A tryptophan on a loop is the most distinctive residue of this site on the target, a DUF1820 domain-containing protein from Gammaproteobacteria. The binder is a helical minibinder of 68 residues. All the structures and binding effects described here are computed, and none is measured.

Target sequence: MSVMAVEEPIYRVVFVNQDKVYELYVRHVYQSDLWGFLELEGFVFGSRTELLVDPSEEKLRQQFGEVKRTYVPMHAVIRIDEVRQSGVAKISEAKGTITPFPVMPPKKST

Starting binder: SAILERFYDRDYEELRSELRRGGAPELTRKLEASFRRWKREVAAGDSDANERFFDDMSAIRDEFAPLQ

This is the structural model for those sequences.
């Protein structure tokens, strides 16, 4: 009788922190006992044996590589998707400090 | 996202259960109205819907806590 391999799902989590957008891949996402927080566990990063290193992913690997669990406010999360395989973790500037939606320009004064 | 919205729905159901057990019908009605608005806003693609609903739930939770 063969042993069935259990493939754990991978989640892509996109959230905002301090005006930056984080895209991270994790094995587990669940509600925290802390009201309004989600917990992220099992960060997934690409192999370091690749010749081309994405500077953004390497920064995140250094920041999260030794992290067992981190807490993210649920209202800071933009989206969570279950994905077939991990992608490249990313950190970028939120599109300025202005909202992502068009806003009416303020009236000009004389 | 469907996964993120399930977390909001789950927080709603847990808070609603607390309010009902605690005999807080006015706060329960307020929460249920906020939930119906949130569903409409999500369906309309309002990107602020989740944060607004979270703020509503948190405010209701804060009002309820000293009544216990």
């Amino acid at each position: 009788m063969s042993v069935m391999a259990v493939e754990e799902p991978i989640y892509r989590v996109v959230f905002v922190n301090q005006d930056k957008v984080y895209e991270l891949y994790v094995r587990h996402v669940y509600q925290s006992d802390l009201w309004g927080f989600l917990e992220l566990e099992g960060f997934v990063f690409g192999s370091r044996t690749e010749l081309l290193v994405d500077p953004s992913e390497e920064k995140l690997r250094q920041q999260f590589g030794e992290v067992k669990r981190t807490y993210v406010p649920m209202h800071a999360v933009i989206r969570i998707d279950e994905v077939r395989q991990s992608g490249v973790a990313k950190i970028s500037e939120a599109k300025g400090t202005i909202t992502p939606f068009p806003v009416m320009p303020p009236k000009k004064s004389t | 996202s469907a996964i993120l919205e399930r977390f909001y729905d789950r927080d709603y159901e847990e808070l609603r259960s607390e309010l009902r057990r605690g005999g807080a019908p006015e706060l329960t009605r307020k929460l249920e109205a906020s939930f119906r608005r949130w569903k409409r806003e999500v369906a309309a693609g309002d990107s602020d819907a989740n944060e607004r609903f979270f703020d509503d739930m948190s405010a209701i939770r804060d009002e309820f806590a000293p009544l216990q």

That tryptophan is the target's Trp35. Helix 3 of the binder lies against it and reaches target Met74 and His75, while helix 1 crosses the target strands carrying Gln31, Leu38 and Ile80. Each candidate makes one or two mutations in the parent sequence, meaning the best binder so far, and is ranked against it.

## Candidate 1: position 54

Phe54 to Glu is predicted to be very harmful. In the parent sequence, this helix 3 ring rests against target Trp35, Gly36, Met74 and His75. With glutamate, the binder cannot be placed reliably, probably because a carboxylate is costly to bury and cannot replace the ring's nonpolar face.

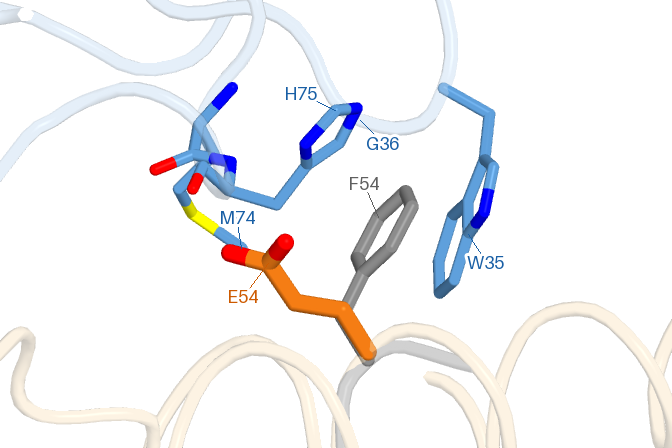
Phe54 to Glu laid onto the parent pose, with the old side chain gray, the new one orange, and target Trp35, Gly36, Met74 and His75 blue. Only one of the repeated predictions is pictured each time, with dashes for its possible hydrogen bonds; the text goes by what most predictions agree on, which may be fewer bonds.

## Candidate 2: positions 4 and 47

Leu4 to Trp with Ser47 to Leu is far inferior by the score. Leu4, on helix 1, normally sits against target Val77 and Ile80, whereas Ser47, in a loop, has no lasting contact. No dependable binding mode emerges. Crowding by the large indole is a reasonable suspicion, though the two effects cannot be separated.

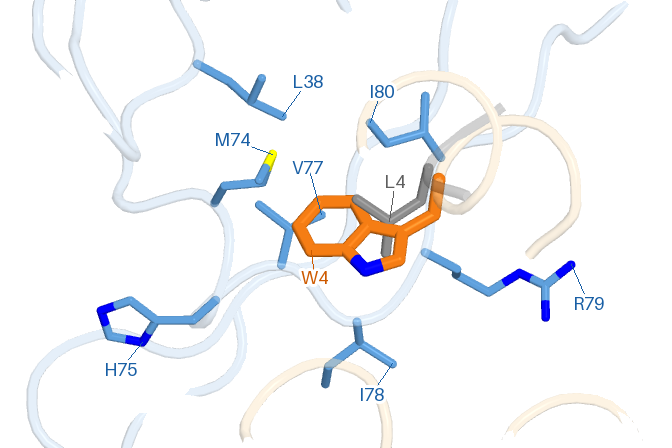
Leu4 to Trp laid onto the parent pose, among target residues including Leu38, Val77 and Ile80.

## Candidate 3: position 55

Asp55 to Phe is expected to enhance affinity. The aspartate on helix 3 makes no consistent contact, but the new ring lies against target His75, and that added aromatic packing is the likely benefit. Elsewhere, binder Arg10 stops packing against target Gln31, and binder Ser58 loses its hydrogen bond to target Trp35. This candidate becomes the parent sequence.

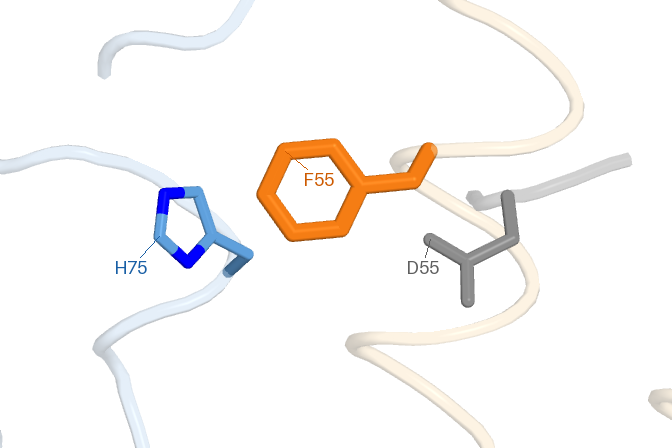
Asp55 to Phe beside target His75.

## Candidate 4: position 61

Arg61 to Thr is expected to reduce affinity. The arginine extends from helix 3 to lie against target Trp35, and threonine, presumably too short, gives up that contact. Binder Ile3 also loses touch with target Asp81. Arg61 stays.

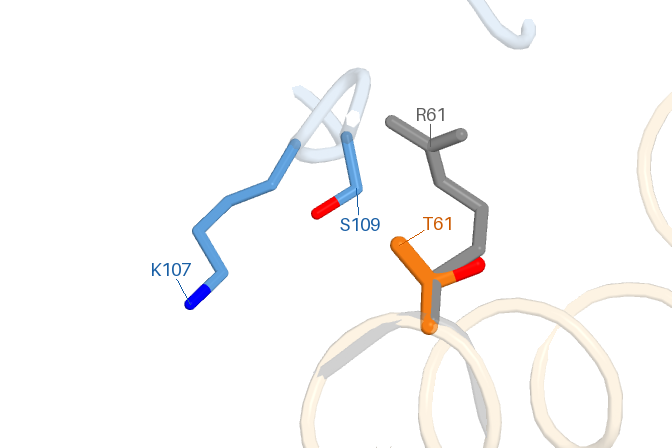
Arg61 to Thr, with the parent binder laid onto the new pose, near target Lys107 and Ser109.

## Candidate 5: position 57

Met57 to Ile is predicted to be harmless, with no clear gain. In the current parent sequence, this helix 3 methionine only grazes target Trp35. Isoleucine meets the indole more fully, and binder Phe7 picks up target Met74, yet these contacts leave the ranking about level. Met57 is kept.

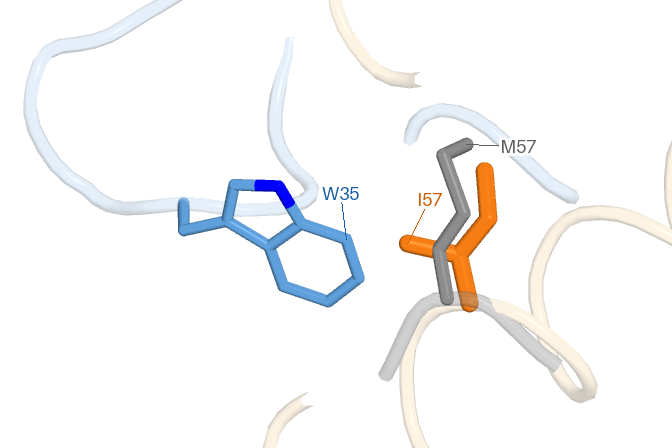
Met57 to Ile next to target Trp35.

## Candidate 6: positions 4 and 55

Together, Leu4 to Tyr and Phe55 to Tyr are expected to reduce affinity sharply. The parent's contacts, from Leu4 to target Val77 and Ile80 and from Phe55 to target His75, give way to an uncertain complex. An aromatic ring may again be too bulky at position 4, but the added hydroxyl at 55 could also contribute.

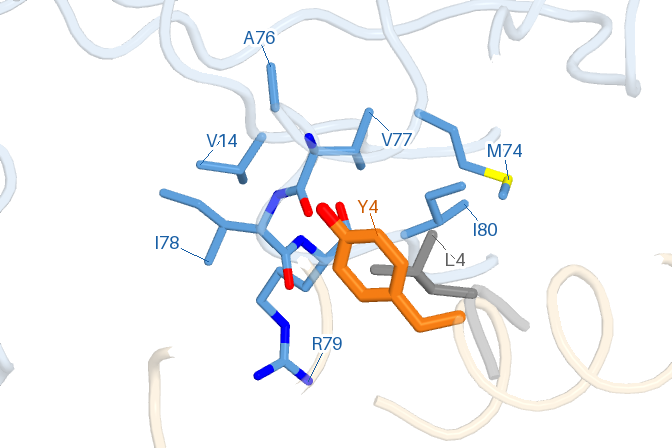
Leu4 to Tyr overlaid on the parent pose, with target residues including Met74, Val77 and Ile80.

## Candidate 7: position 47

Ser47 to Val is expected to leave affinity about unchanged. The serine just brushes target Pro100, and valine has no persistent partner, so this binder loop position seems to contribute little. The parent sequence keeps serine.

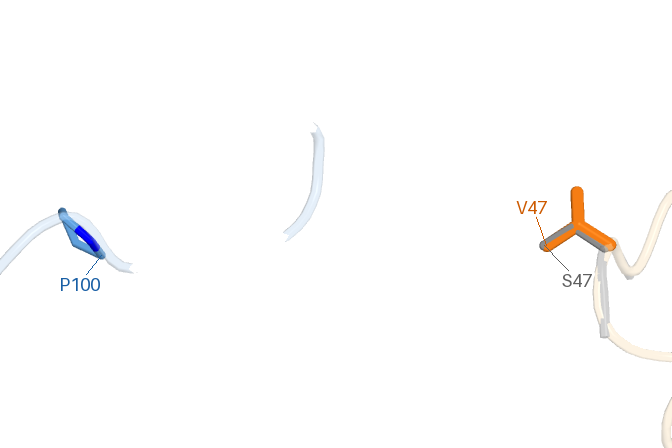
Ser47 to Val, shown with target Pro100.

## Candidate 8: position 7

By the score, Phe7 to Ala is far inferior. This helix 1 ring covers target Val29, Tyr30, Gln31, Leu38 and Ile80. Alanine keeps the backbone hydrogen bond to target Gln31 and touches target Met74, but vacates that patch.

Around it, binder Ser1 and Arg10 gain packing against target Ile80 and Gln31 respectively, binder Asp11 hydrogen-bonds to the target's Gly36 backbone, and binder Ile3 lets go of target Asp81. The new contacts apparently cannot repay the lost hydrophobic burial.

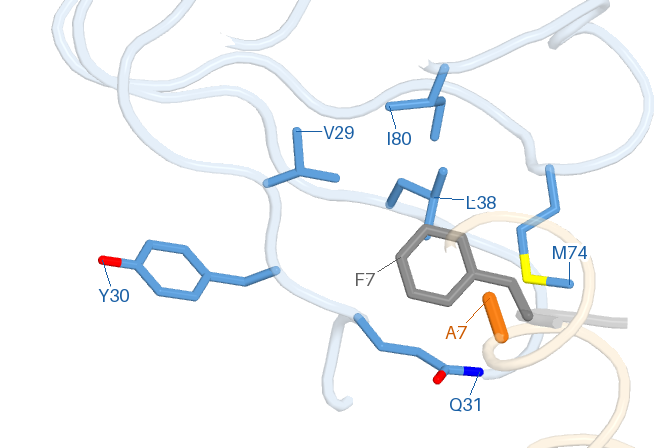
Phe7 to Ala with target Val29, Tyr30, Gln31, Leu38, Met74 and Ile80.

## Candidate 9: position 58

Ser58 to Ala is predicted to be helpful. Having lost its hydrogen bond when Phe55 came in, the serine only skims target Trp35. Alanine settles against the indole, and binder Phe54 gains contact with target Met74 relative to the parent sequence. A methyl group probably suits this surface better than a hydroxyl, and alanine may also steady helix 3. The mutation is carried forward alongside Phe55.

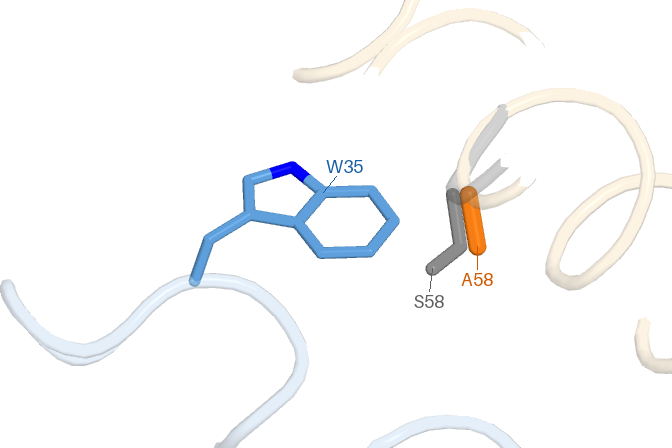
Ser58 to Ala beside target Trp35.

## Candidate 10: position 61

Arg61 to Ile is expected to reduce affinity greatly. Both side chains lie against target Trp35, so the contacts do not explain the drop. Taken with the threonine result, it suggests that arginine's length or charge matters, or that a β-branched residue sits poorly at this point in the helix.

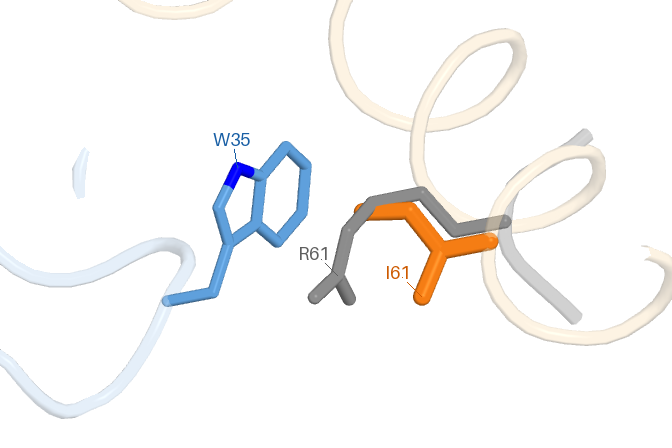
Arg61 to Ile alongside target Trp35.

## Candidate 11: position 54

The mutation Phe54 to Asp is far inferior by the score. Without the ring that meets target Trp35, Gly36, Met74 and His75, the binder has no convincing placement. Both acidic residues fare alike here, which could reflect the missing ring, the added charge or both.

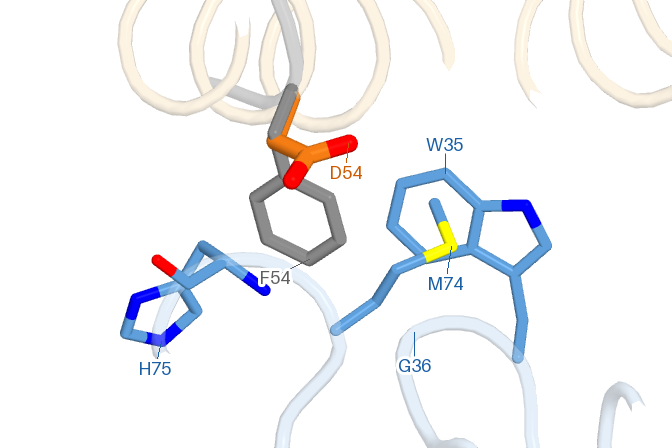
Phe54 to Asp superposed on the parent pose, with target Trp35, Gly36, Met74 and His75.

## Candidate 12: position 4

Leu4 to Met is predicted to be harmful. Methionine retains target Val77 and Ile80 and also reaches target Leu38 and Arg79. However, binder Phe7 trades target Tyr30 and Ile80 for Met74, which binder Phe54 no longer contacts. The longer side chain seems to win its extra reach at the expense of these rings, and Leu4 remains.

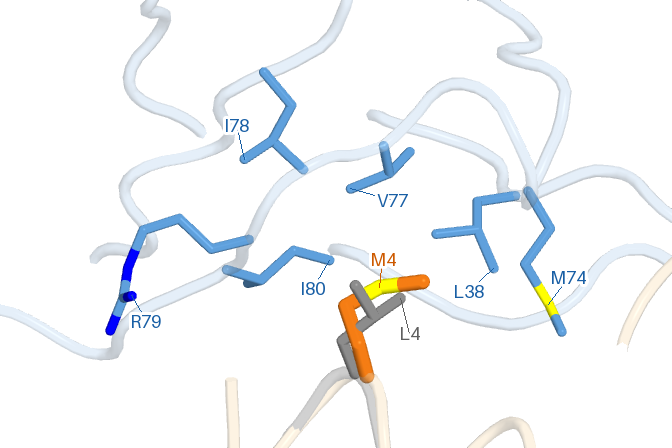
Leu4 to Met among target residues including Leu38, Val77, Arg79 and Ile80.

## Candidate 13: position 55

Phe55 to Thr gives a candidate that is inferior by the score. The ring's contact with target His75 disappears, and threonine finds nothing lasting in its place. Like the original aspartate, it is probably too small and polar to cover the histidine.

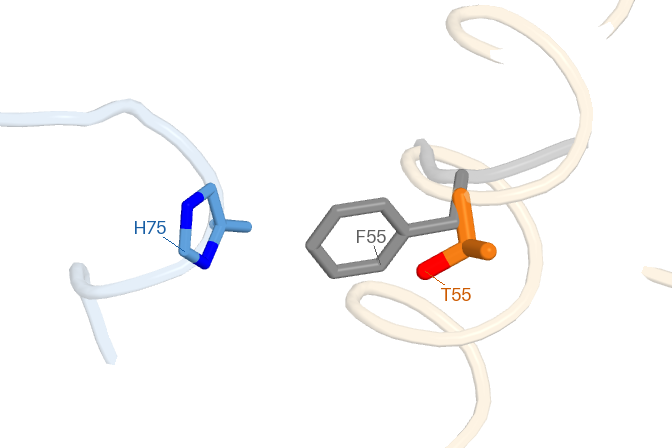
Phe55 to Thr, shown with target His75.

## Candidate 14: positions 4 and 11

Combining Leu4 to Tyr with Asp11 to Val is predicted to be very harmful. Both lie on helix 1, where Leu4 fits against target Val77 and Ile80 and Asp11 hydrogen-bonds to target Gln31. The resulting complex is too uncertain to read. Tyrosine may crowd its site, and a valine side chain cannot hydrogen-bond, so either could be responsible.

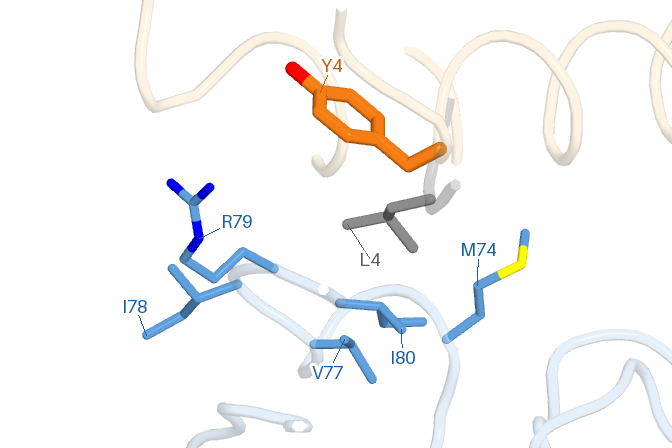
Leu4 to Tyr laid onto the parent pose, with target Met74, Val77, Ile78, Arg79 and Ile80.

## Candidate 15: position 7

Phe7 to Tyr is expected to reduce affinity severely. Only a hydroxyl is added to the ring that covers target Val29, Tyr30, Gln31, Leu38 and Ile80, yet the binder no longer docks in a well-defined way. This largely nonpolar patch may offer the hydroxyl neither room nor a partner.

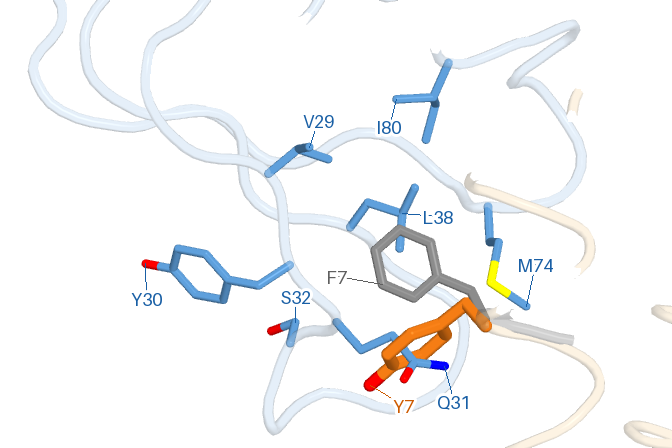
Phe7 to Tyr overlaid on the parent pose, with target residues including Val29, Tyr30, Gln31, Leu38 and Ile80.

## Candidate 16: positions 11 and 51

Asp11 to Tyr with Glu51 to Tyr is superior by the score. Where the aspartate hydrogen-bonds to target Gln31, the binder's new Tyr11 nestles among target Gln31, Trp35, Gly36 and Met74 and hydrogen-bonds to the target backbone at Gly36 and Phe37. Target Gln31 gains a hydrogen bond with binder Glu14 and loses one with the backbone of binder Phe7.

On helix 3, Glu51 only brushes target His75, and Tyr51 lightly touches target His75 and Val103. The contacts change most at position 11, but neither mutation is tested alone, so the credit cannot be assigned. Both enter the parent sequence.

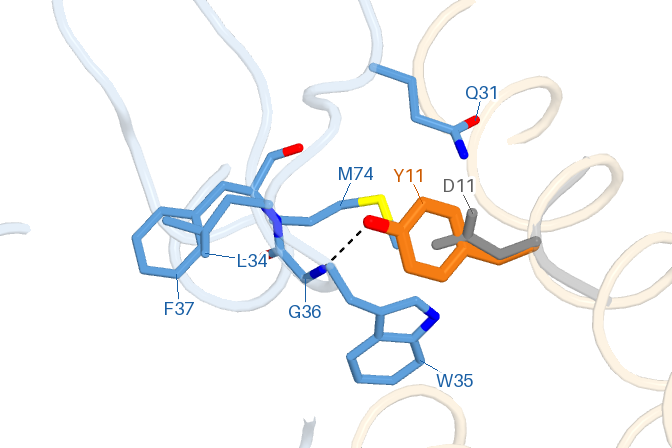
Asp11 to Tyr, with the parent binder laid onto the new pose, among target Gln31, Leu34, Trp35, Gly36, Phe37 and Met74.

## Candidate 17: positions 7 and 51

Phe7 to Asp with Tyr51 to Leu is predicted to be strongly harmful. Phe7 spreads over the target strands around Val29, Leu38 and Ile80, whereas Tyr51 hardly meets target His75 and Val103. The candidate has no reliable bound arrangement. Putting a charge in place of Phe7 is the likelier cause, given the alanine and tyrosine results there, although Leu51 may play a part.

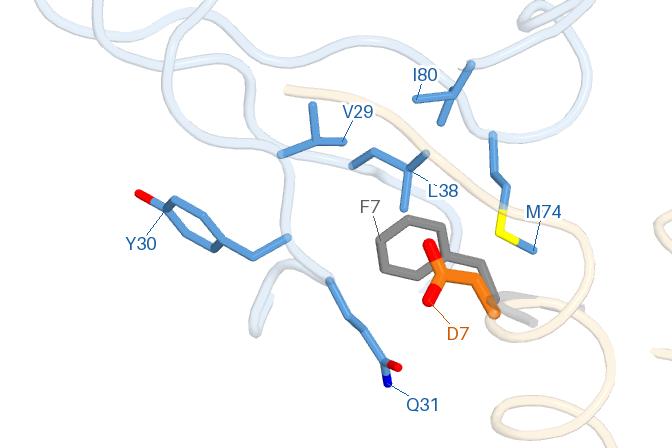
Phe7 to Asp superposed on the parent pose, with target Val29, Tyr30, Gln31, Leu38, Met74 and Ile80.

## The best-ranked design

Candidate 16 leads the series and is far superior to the starting binder by the score, with a confidently predicted interface. It carries Asp11 to Tyr, Glu51 to Tyr, Asp55 to Phe and Ser58 to Ala.

Final binder: SAILERFYDRYYEELRSELRRGGAPELTRKLEASFRRWKREVAAGDSDANYRFFFDMAAIRDEFAPLQ

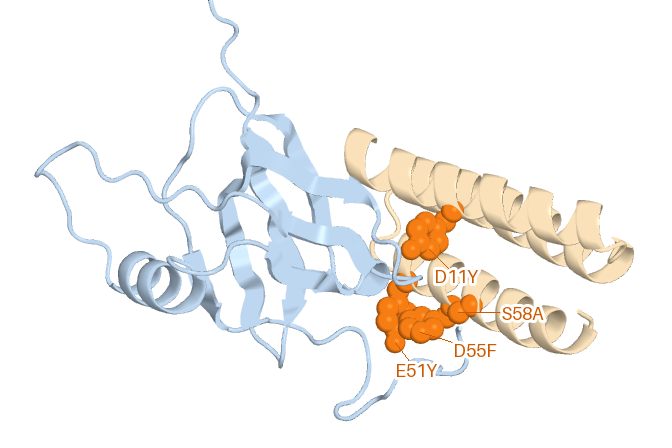
The whole final complex, with the target pale blue, the binder pale orange, and side chains that differ from the start as orange spheres.

## What this target wants

The predictions favor an interface anchored by phenylalanines at binder positions 7 and 54, the first over the target strands around Leu38 and Ile80, the second against target Trp35, Gly36, Met74 and His75. On helix 1 they prefer leucine at 4, against target Val77 and Ile80. Tyrosine at 11, favored jointly with tyrosine at 51, combines ring packing with hydrogen bonds to the target backbone.

On helix 3, they favor a small alanine at 58 and a long arginine at 61, both against target Trp35. Position 55 is best served by phenylalanine, which in the final model meets target His75, Pro105 and Pro106. Positions 47 and 57 tolerate valine and isoleucine respectively, without benefit.

The predictions argue against acidic residues at 54, shrinking or hydroxylating the ring at 7, short polar residues at 55, and β-branched residues at 61. At 4 they disfavor methionine and probably aromatics, though the latter appear only in paired mutations. Even a change as small as one hydroxyl can undo the modelled fit, and extra contacts alone do not ensure higher predicted affinity.